The target was a TFIIEalpha/SarR/Rpc3 helix-turn-helix domain-containing protein, or possibly one domain of it. Its site was a mostly helical surface of hydrophobic and charged residues, and the binder was a 125-residue nanobody. Every structure and binding outcome described here was predicted by computation, not measured.

Target sequence: MKKLFVKALINVFGMDKEDAVAVARTVENVFDGKEEVEDMSIDKHVRSLFYELHRERLLKLRREEYKKKGKYIRKYYWSFNYEAIREEAYREHKEDEYRIYHRLPESAWLVHSYTT

Starting nanobody: QVQLQESGGGLVQPGGSLRLSCAASGFSIRLYVMSWVRQAPGEGREWVSYIIGIDGDKYYADSVKGRFTIARDNVKNTLYLLMDSLKSDDTAVYYCARRLIVFLDEINNLDGLVWGQGTQVTVSS

The two are predicted to dock like this:
């Protein structure tokens, strides 16, 4: 999953691989193996990153409401959008198909995709 | 190709104003801390201002607070520095730079930044 998330970040944001790996590491460390993480537990600037990832559908945001001391409390929980991450990661599928067509030369070097 | 292209520098009198622009291409500025850094003749590079591309929070060196305004346009993928009340001490080459937001703890470390070519600002009486 981390490799697909890195590919999705490259394709969606045009960032180079080193930056995409750093972002992916940071996001995965926040989740720490959990399926969900509460929005208010995340540092402000990392939370801003989560909102941009949500804007691009790579993360999902779920709302919960409950009542405490006569007041409604609203909490938000983040999770990965695995379907969208897979979709965005496979957006370079034409390059993979091109490489499959030329599989005999296994030394095919990856050209950085500038998608455009 | 990640590129940053500064423009808008020039010669101006003390008390004058300039607007610098930095057009970014090959990446979206949304996930980056975008910065202005300047270098006066014979001096090291000095951090001027940065904006966190996602939430728009703005930060300024004490030497420019109240006189400079950093801004961005995510649609045009462009960073701006609005400079008012210019002084001779502001004479420098101004560079646009980017840093990935997850490295914000390293904002004072100029290594690893991606830089533009710079634009000259000269404030002379």
């Amino acid at each position: 999953m981390k490799k697909l998330f890195v590919k999705a970040l490259i394709n969606v944001f045009g960032m180079d691989k080193e930056d995409a790996v750093a972002v992916a590491r940071t996001v995965e460390n926040v989740f720490d193996g959990k399926e969900e993480v509460e929005d208010m537990s995340i540092d402000k600037h990392v939370r801003s990153l989560f909102y941009e990832l949500h804007r691009e559908r790579l993360l999902k945001l779920r709302r919960e409401e409950y009542k405490k001391k006569g007041k409604y409390i609203r909490k938000y929980y983040w999770s990965f959008n695995y379907e969208a991450i897979r979709e965005e990661a496979y957006r370079e599928h034409k390059e993979d198909e091109y490489r499959i067509y030329h599989r005999l030369p296994e030394s095919a070097w990856l050209v950085h995709s500038y998608t455009t | 190709q990640v590129q940053l292209q500064e423009s808008g520098g020039g010669l101006v009198q003390p008390g004058g104003s300039l607007r610098l622009s930095c057009a970014a291409s090959g990446f979206s500025i949304r996930l980056y801390v975008m910065s202005w850094v300047r270098q006066a003749p014979g001096e090291g590079r000095e951090w001027v201002s940065y904006i966190i591309g996602i939430d728009g929070d703005k930060y300024y060196a004490d030497s420019v607070k109240g006189r400079f305004t950093i801004a961005r346009d995510n649609v045009k993928n462009t960073l701006y520095l609005l400079m008012d009340s210019l002084k001779s001490d502001d004479t420098a080459v101004y560079y646009c730079a980017r840093r990935l937001i997850v490295f914000l703890d390293e904002i004072n470390n100029l290594d690893g930044l991606v830089w533009g070519q710079g634009t000259q600002v000269t404030v002379s009486s």

Residues were numbered sequentially along each chain, not by an antibody scheme. Each design was made from and compared with the reference, the best design up to that point.

## Design 1: Leu113Met

Leu113Met in CDR3 was predicted to be tolerated, with no clear change. Neither side chain held a stable contact with the target, which probably explained the indifference. The starting nanobody remained the reference.

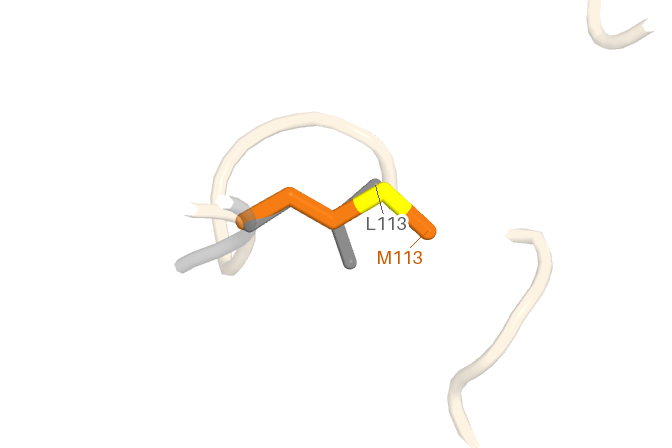
Leu113Met, with the old side chain gray and the new one orange; target residues, blue in the close-ups, were too distant to draw here. In every panel, a dashed line is a polar contact in that particular model; a bond that most other predictions lack is treated as absent in the text.

## Design 2: Gly26Ser

With Gly26Ser in CDR1, computed binding went up sharply. Both residues only grazed target Gly14, so local contacts did not explain the gain. The pose shifted, perhaps because serine restricted a backbone that glycine had left flexible. This design became the reference.

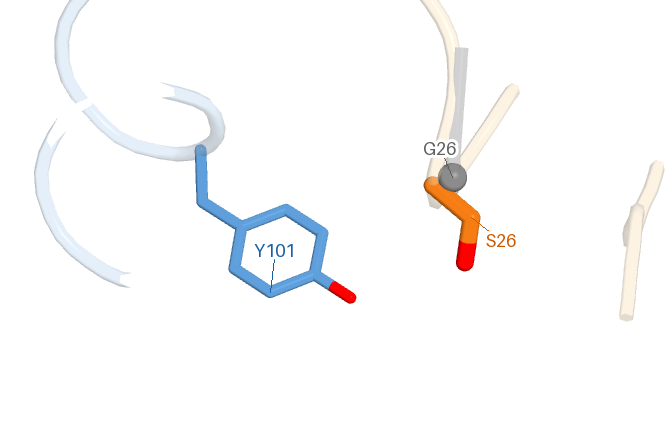
Gly26Ser and target Tyr101, with the old binder superimposed on the new pose.

## Design 3: Phe103His

Phe103His in CDR3 outperformed the reference in silico. Phenylalanine had rested against target Ala22, whereas the smaller, more polar histidine hardly reached it, and the pose moved. That packing was apparently dispensable, although its loss did not explain the improvement. The mutation was carried forward with Ser26.

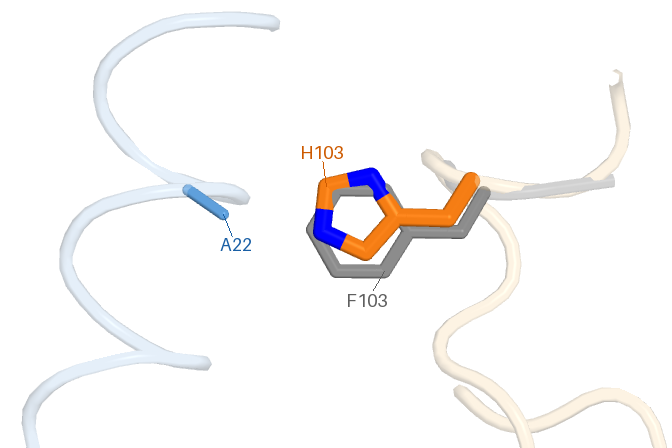
Phe103His beside target Ala22.

## Design 4: Asp55Asn

The predicted effect of Asp55Asn in CDR2 was negative. Aspartate had made no lasting contact, and asparagine only brushed target Lys44 and Ser48. Removing a negative charge near the lysine may have cost some longer-range attraction, but the contacts gave no firm explanation. The reference was unchanged.

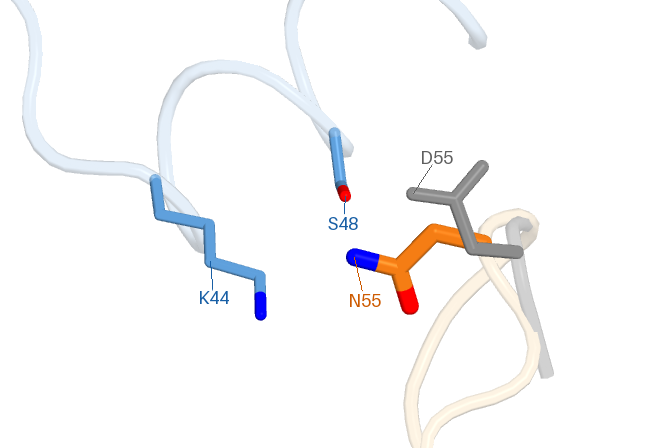
Asp55Asn near target Lys44 and Ser48, with the old binder overlaid on the new pose.

## Design 5: Leu31Val

Leu31Val in CDR1 was inferior by the score and was dropped. Valine kept all of leucine's target partners: Phe13, Met15, Leu49 and Glu52. However, the pose changed, and binder Ile101 came to lie against target Leu49. The shorter, beta-branched side chain probably filled this largely hydrophobic patch less well.

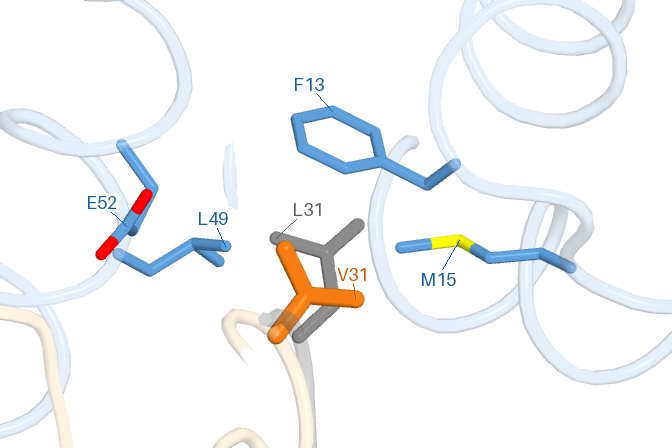
Leu31Val among target Phe13, Met15, Leu49 and Glu52, with the old binder placed on the new pose.

## Design 6: Gly53Thr

Computed binding stayed about level with Gly53Thr in CDR2. Glycine had marginal contact with target Ser48, and threonine had no consistent partner. The position seemed to have room for a side chain without profiting from this one, and the mutation was not kept.

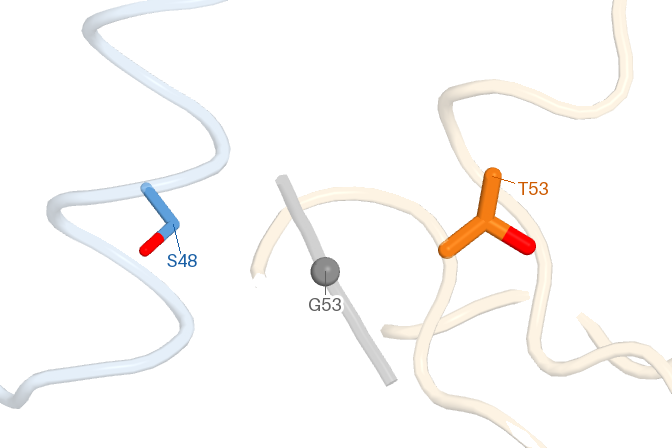
Gly53Thr with target Ser48.

## Design 7: Ser28Phe

Ser28Phe in CDR1 was predicted to be severely damaging. Serine had packed against target Phe13, with a hydrogen bond joining their backbones. Phenylalanine kept the packing and reached target His102 and Arg103, but the hydrogen bond disappeared. In the shifted pose, binder Ile54 met target Leu49, while binder Arg30 stopped packing against target Glu56. The bulky ring probably pulled the backbones out of alignment, so serine stayed.

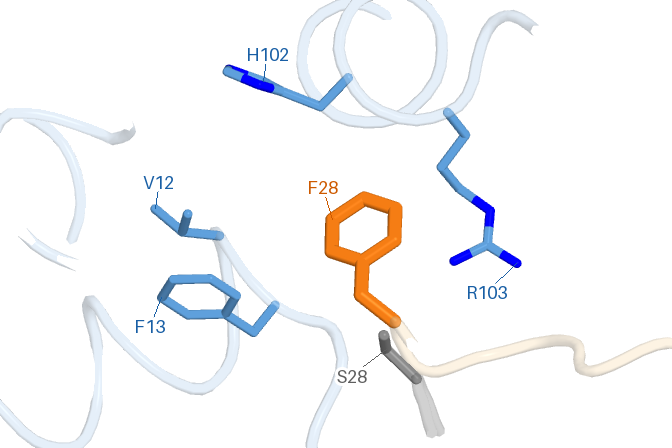
Ser28Phe with target Val12, Phe13, His102 and Arg103.

## Design 8: Val102Arg

Val102Arg in CDR3 sent computed binding down steeply and was discarded. Valine had sat against target Ala22, Val23 and Thr26, along one face of a helix. With arginine, the binder could not be placed reliably. A long, charged side chain was presumably a poor match for this small, mostly nonpolar surface.

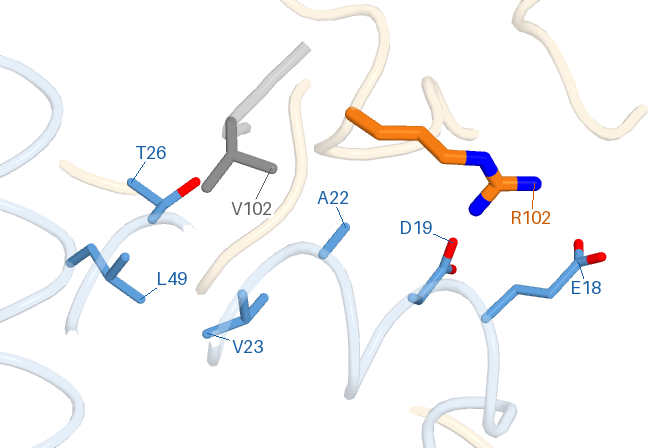
Val102Arg overlaid on the earlier pose, with target Glu18, Asp19, Ala22, Val23, Thr26 and Leu49.

## Design 9: Leu104Asn

Leu104Asn in CDR3 underperformed in silico. Asparagine preserved leucine's packing against target His45 and added a hydrogen bond to it, but binder Ile52 lost its own packing there. A polar group must shed water to form such a bond, and the trade may not have repaid the lost nonpolar contact. Leucine was retained.

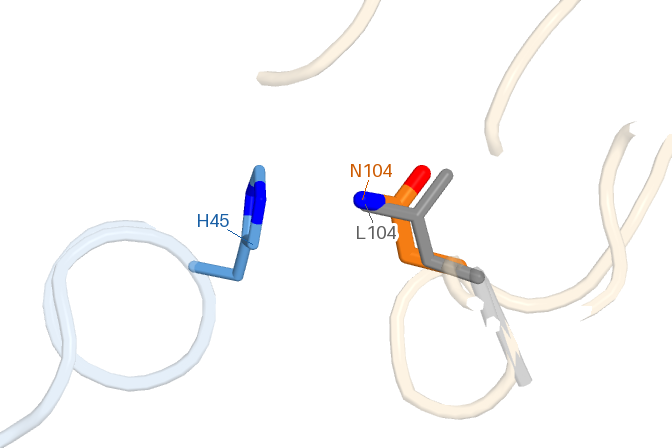
Leu104Asn beside target His45.

## Design 10: Arg30Ser

Arg30Ser in CDR1 had a strongly negative predicted effect. Arginine had lain against target Phe13, Glu52 and Glu56 and formed salt bridges with both glutamates. Serine kept only the packing against Glu52. The loss of reach and charge pairing seemed to outweigh any relief from repulsion by nearby target Arg55. The reference kept its arginine.

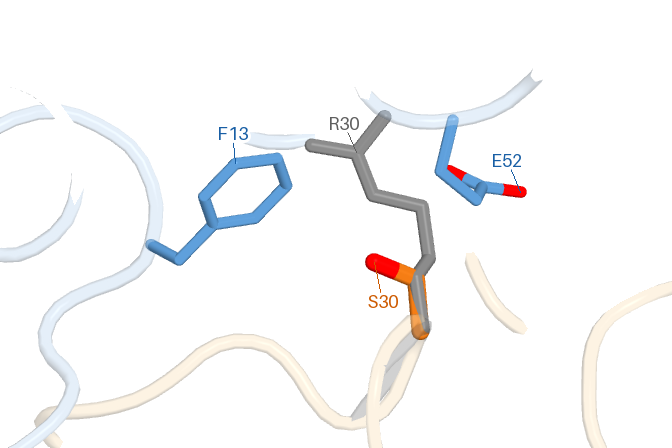
Arg30Ser near target Phe13 and Glu52, with the old binder superimposed on the new pose.

## Design 11: Leu31Lys

By the score, Leu31Lys in CDR1 was far inferior, and it was rejected. Leucine had nestled among target Phe13, Met15, Leu49 and Glu52, whereas the lysine variant gave no trustworthy pose. Burying a charge there was probably too costly, even beside a glutamate. Together with the valine result, this suggested that both shape and hydrophobicity mattered.

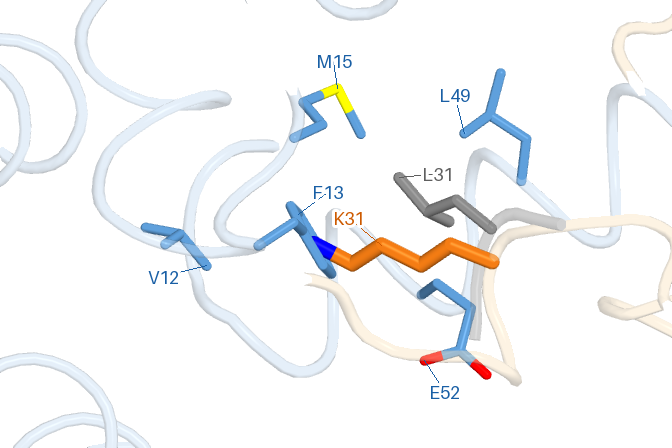
Leu31Lys placed on the earlier pose, with target Val12, Phe13, Met15, Leu49 and Glu52.

## Design 12: Arg30Lys, Leu31Gln, Tyr32Thr and Asp57Ser

Arg30Lys, Leu31Gln and Tyr32Thr in CDR1, combined with Asp57Ser in CDR2, underperformed heavily in silico. Besides altering the Arg30 and Leu31 anchors, the set replaced a tyrosine hydrogen-bonded to target Asp19 and an aspartate salt-bridged to target Lys44. The resulting pose was too uncertain to interpret, and the loss could not be assigned to one mutation. None was carried forward.

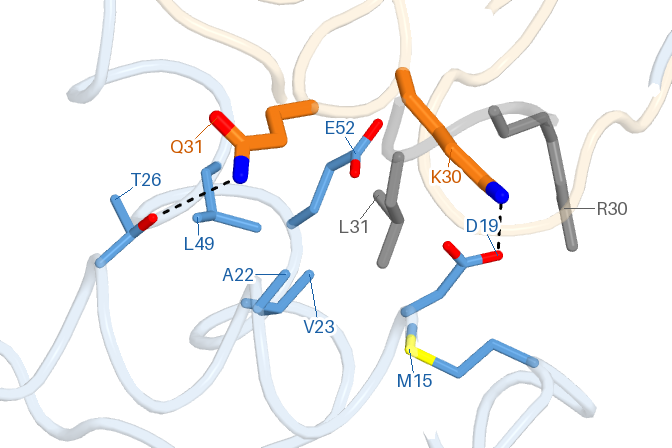
Arg30Lys and Leu31Gln with target Met15, Asp19, Ala22, Val23, Thr26, Leu49 and Glu52.

## Design 13: Gly53Val, Ile54Val, Asp55Asn and Arg99Leu

Together, Gly53Val, Ile54Val and Asp55Asn in CDR2 and Arg99Leu in CDR3 were predicted to be advantageous, and this design became the reference. Binder Ile54 had leaned on target Tyr51 and Glu52, whereas Val54 rested on Ser48, a helical turn away. Asn55 skimmed target Lys44, His45 and Ser48. Position 53 lost its faint contact with Ser48, and position 99 had no stable partner before or after. Binder Arg30 gave up packing against target Glu56 but kept the salt bridge.

No single mutation could be credited. Since Asp55Asn alone had been unfavorable, either its effect depended on its neighbors or the other mutations outweighed it.

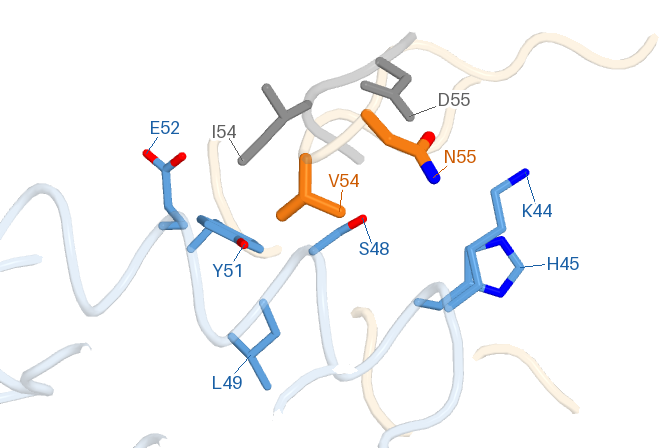
Ile54Val and Asp55Asn with target Lys44, His45, Ser48, Leu49, Tyr51 and Glu52.

## Design 14: Val54Leu

The predicted effect of Val54Leu in CDR2 was roughly neutral. Leucine maintained the contact with target Ser48 and extended to Leu49 and Glu52. The extra packing brought no clear benefit, suggesting that valine was already large enough, and the reference stood.

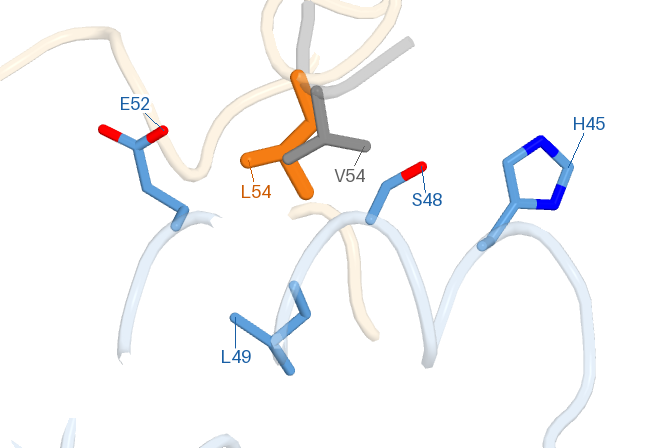
Val54Leu with target His45, Ser48, Leu49 and Glu52.

## Design 15: Ser28Ile

Computed binding went down with Ser28Ile in CDR1. Isoleucine still lay against target Phe13 but lacked serine's backbone hydrogen bond. The pose moved, and binder Arg30 lost its packing against target Glu52. The branched side chain may have hindered a close backbone approach, and it was not adopted.

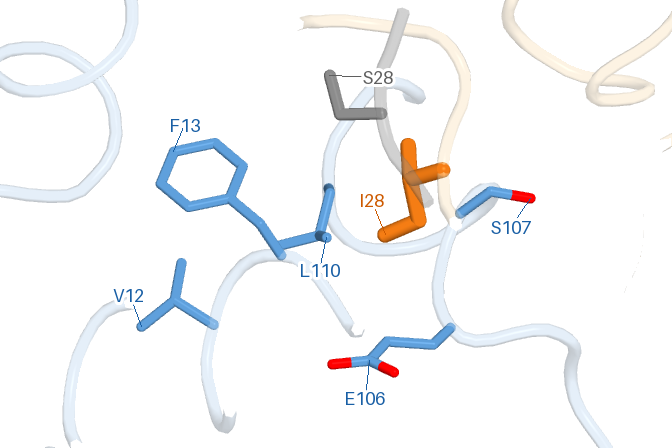
Ser28Ile with target Val12, Phe13, Glu106, Ser107 and Leu110.

## Design 16: Ser28Asn

Ser28Asn in CDR1 was predicted to be damaging and was set aside. Asparagine made only glancing contact with target Phe13 and lost the backbone hydrogen bond, although binder Val54 gained packing against target Glu52. Aromatic, aliphatic and polar replacements had all broken this bond, which pointed to size more than polarity.

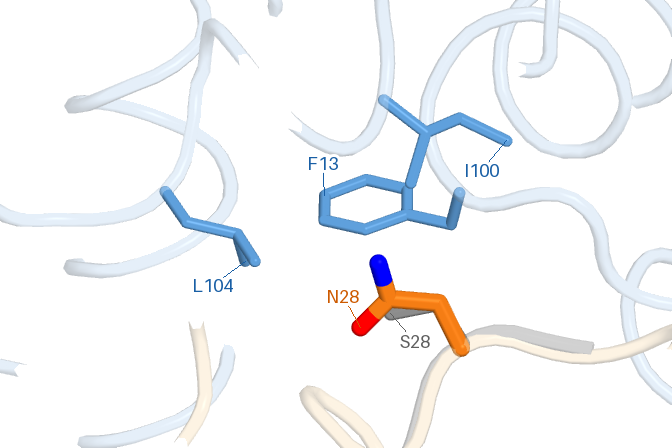
Ser28Asn near target Phe13, Ile100 and Leu104, with the old binder overlaid on the new pose.

## What the predictions favored

Design 13 was the best overall and far superior to the start by the score. It carried Gly26Ser, Gly53Val, Ile54Val, Asp55Asn, Arg99Leu and Phe103His, and its interface was predicted with confidence.

Final nanobody: QVQLQESGGGLVQPGGSLRLSCAASSFSIRLYVMSWVRQAPGEGREWVSYIIVVNGDKYYADSVKGRFTIARDNVKNTLYLLMDSLKSDDTAVYYCARLLIVHLDEINNLDGLVWGQGTQVTVSS

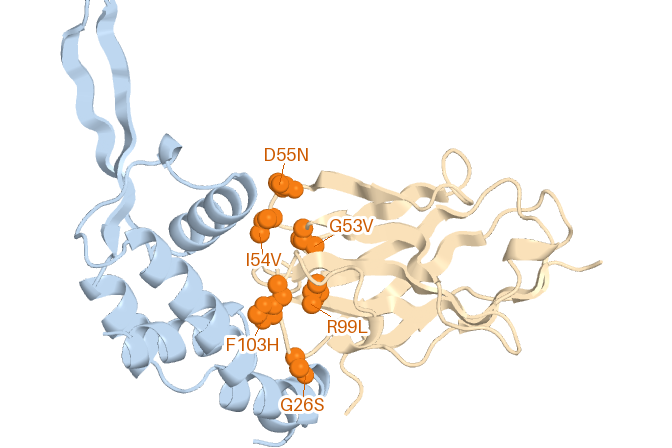
The final complex, with the target pale blue, the binder pale orange and side chains that differed from the start as orange spheres.

In CDR1, the predictions favored a small Ser28 that allowed backbone pairing with target Phe13, a long, positive Arg30 for target Glu52 and Glu56, and a hydrophobic Leu31 for target Phe13, Met15 and Leu49. In CDR3, they favored nonpolar side chains: Val102 against target Ala22, Val23 and Thr26, and Leu104 against target His45. Other binder residues held their contacts but were never mutated alone: Tyr32 with target Asp19, Ile52 with His45, Asp57 with Lys44, Arg98 with Asp16, and Leu100 with Asp19 and Val23.

Predicted gains came from mutations around this core that left its residues in place. The predictions argued against enlarging binder position 28, shortening Leu31, placing a positive charge at 31 or 102, giving up the Arg30 salt bridges, or exchanging leucine at 104 for a polar side chain, even one that added a hydrogen bond.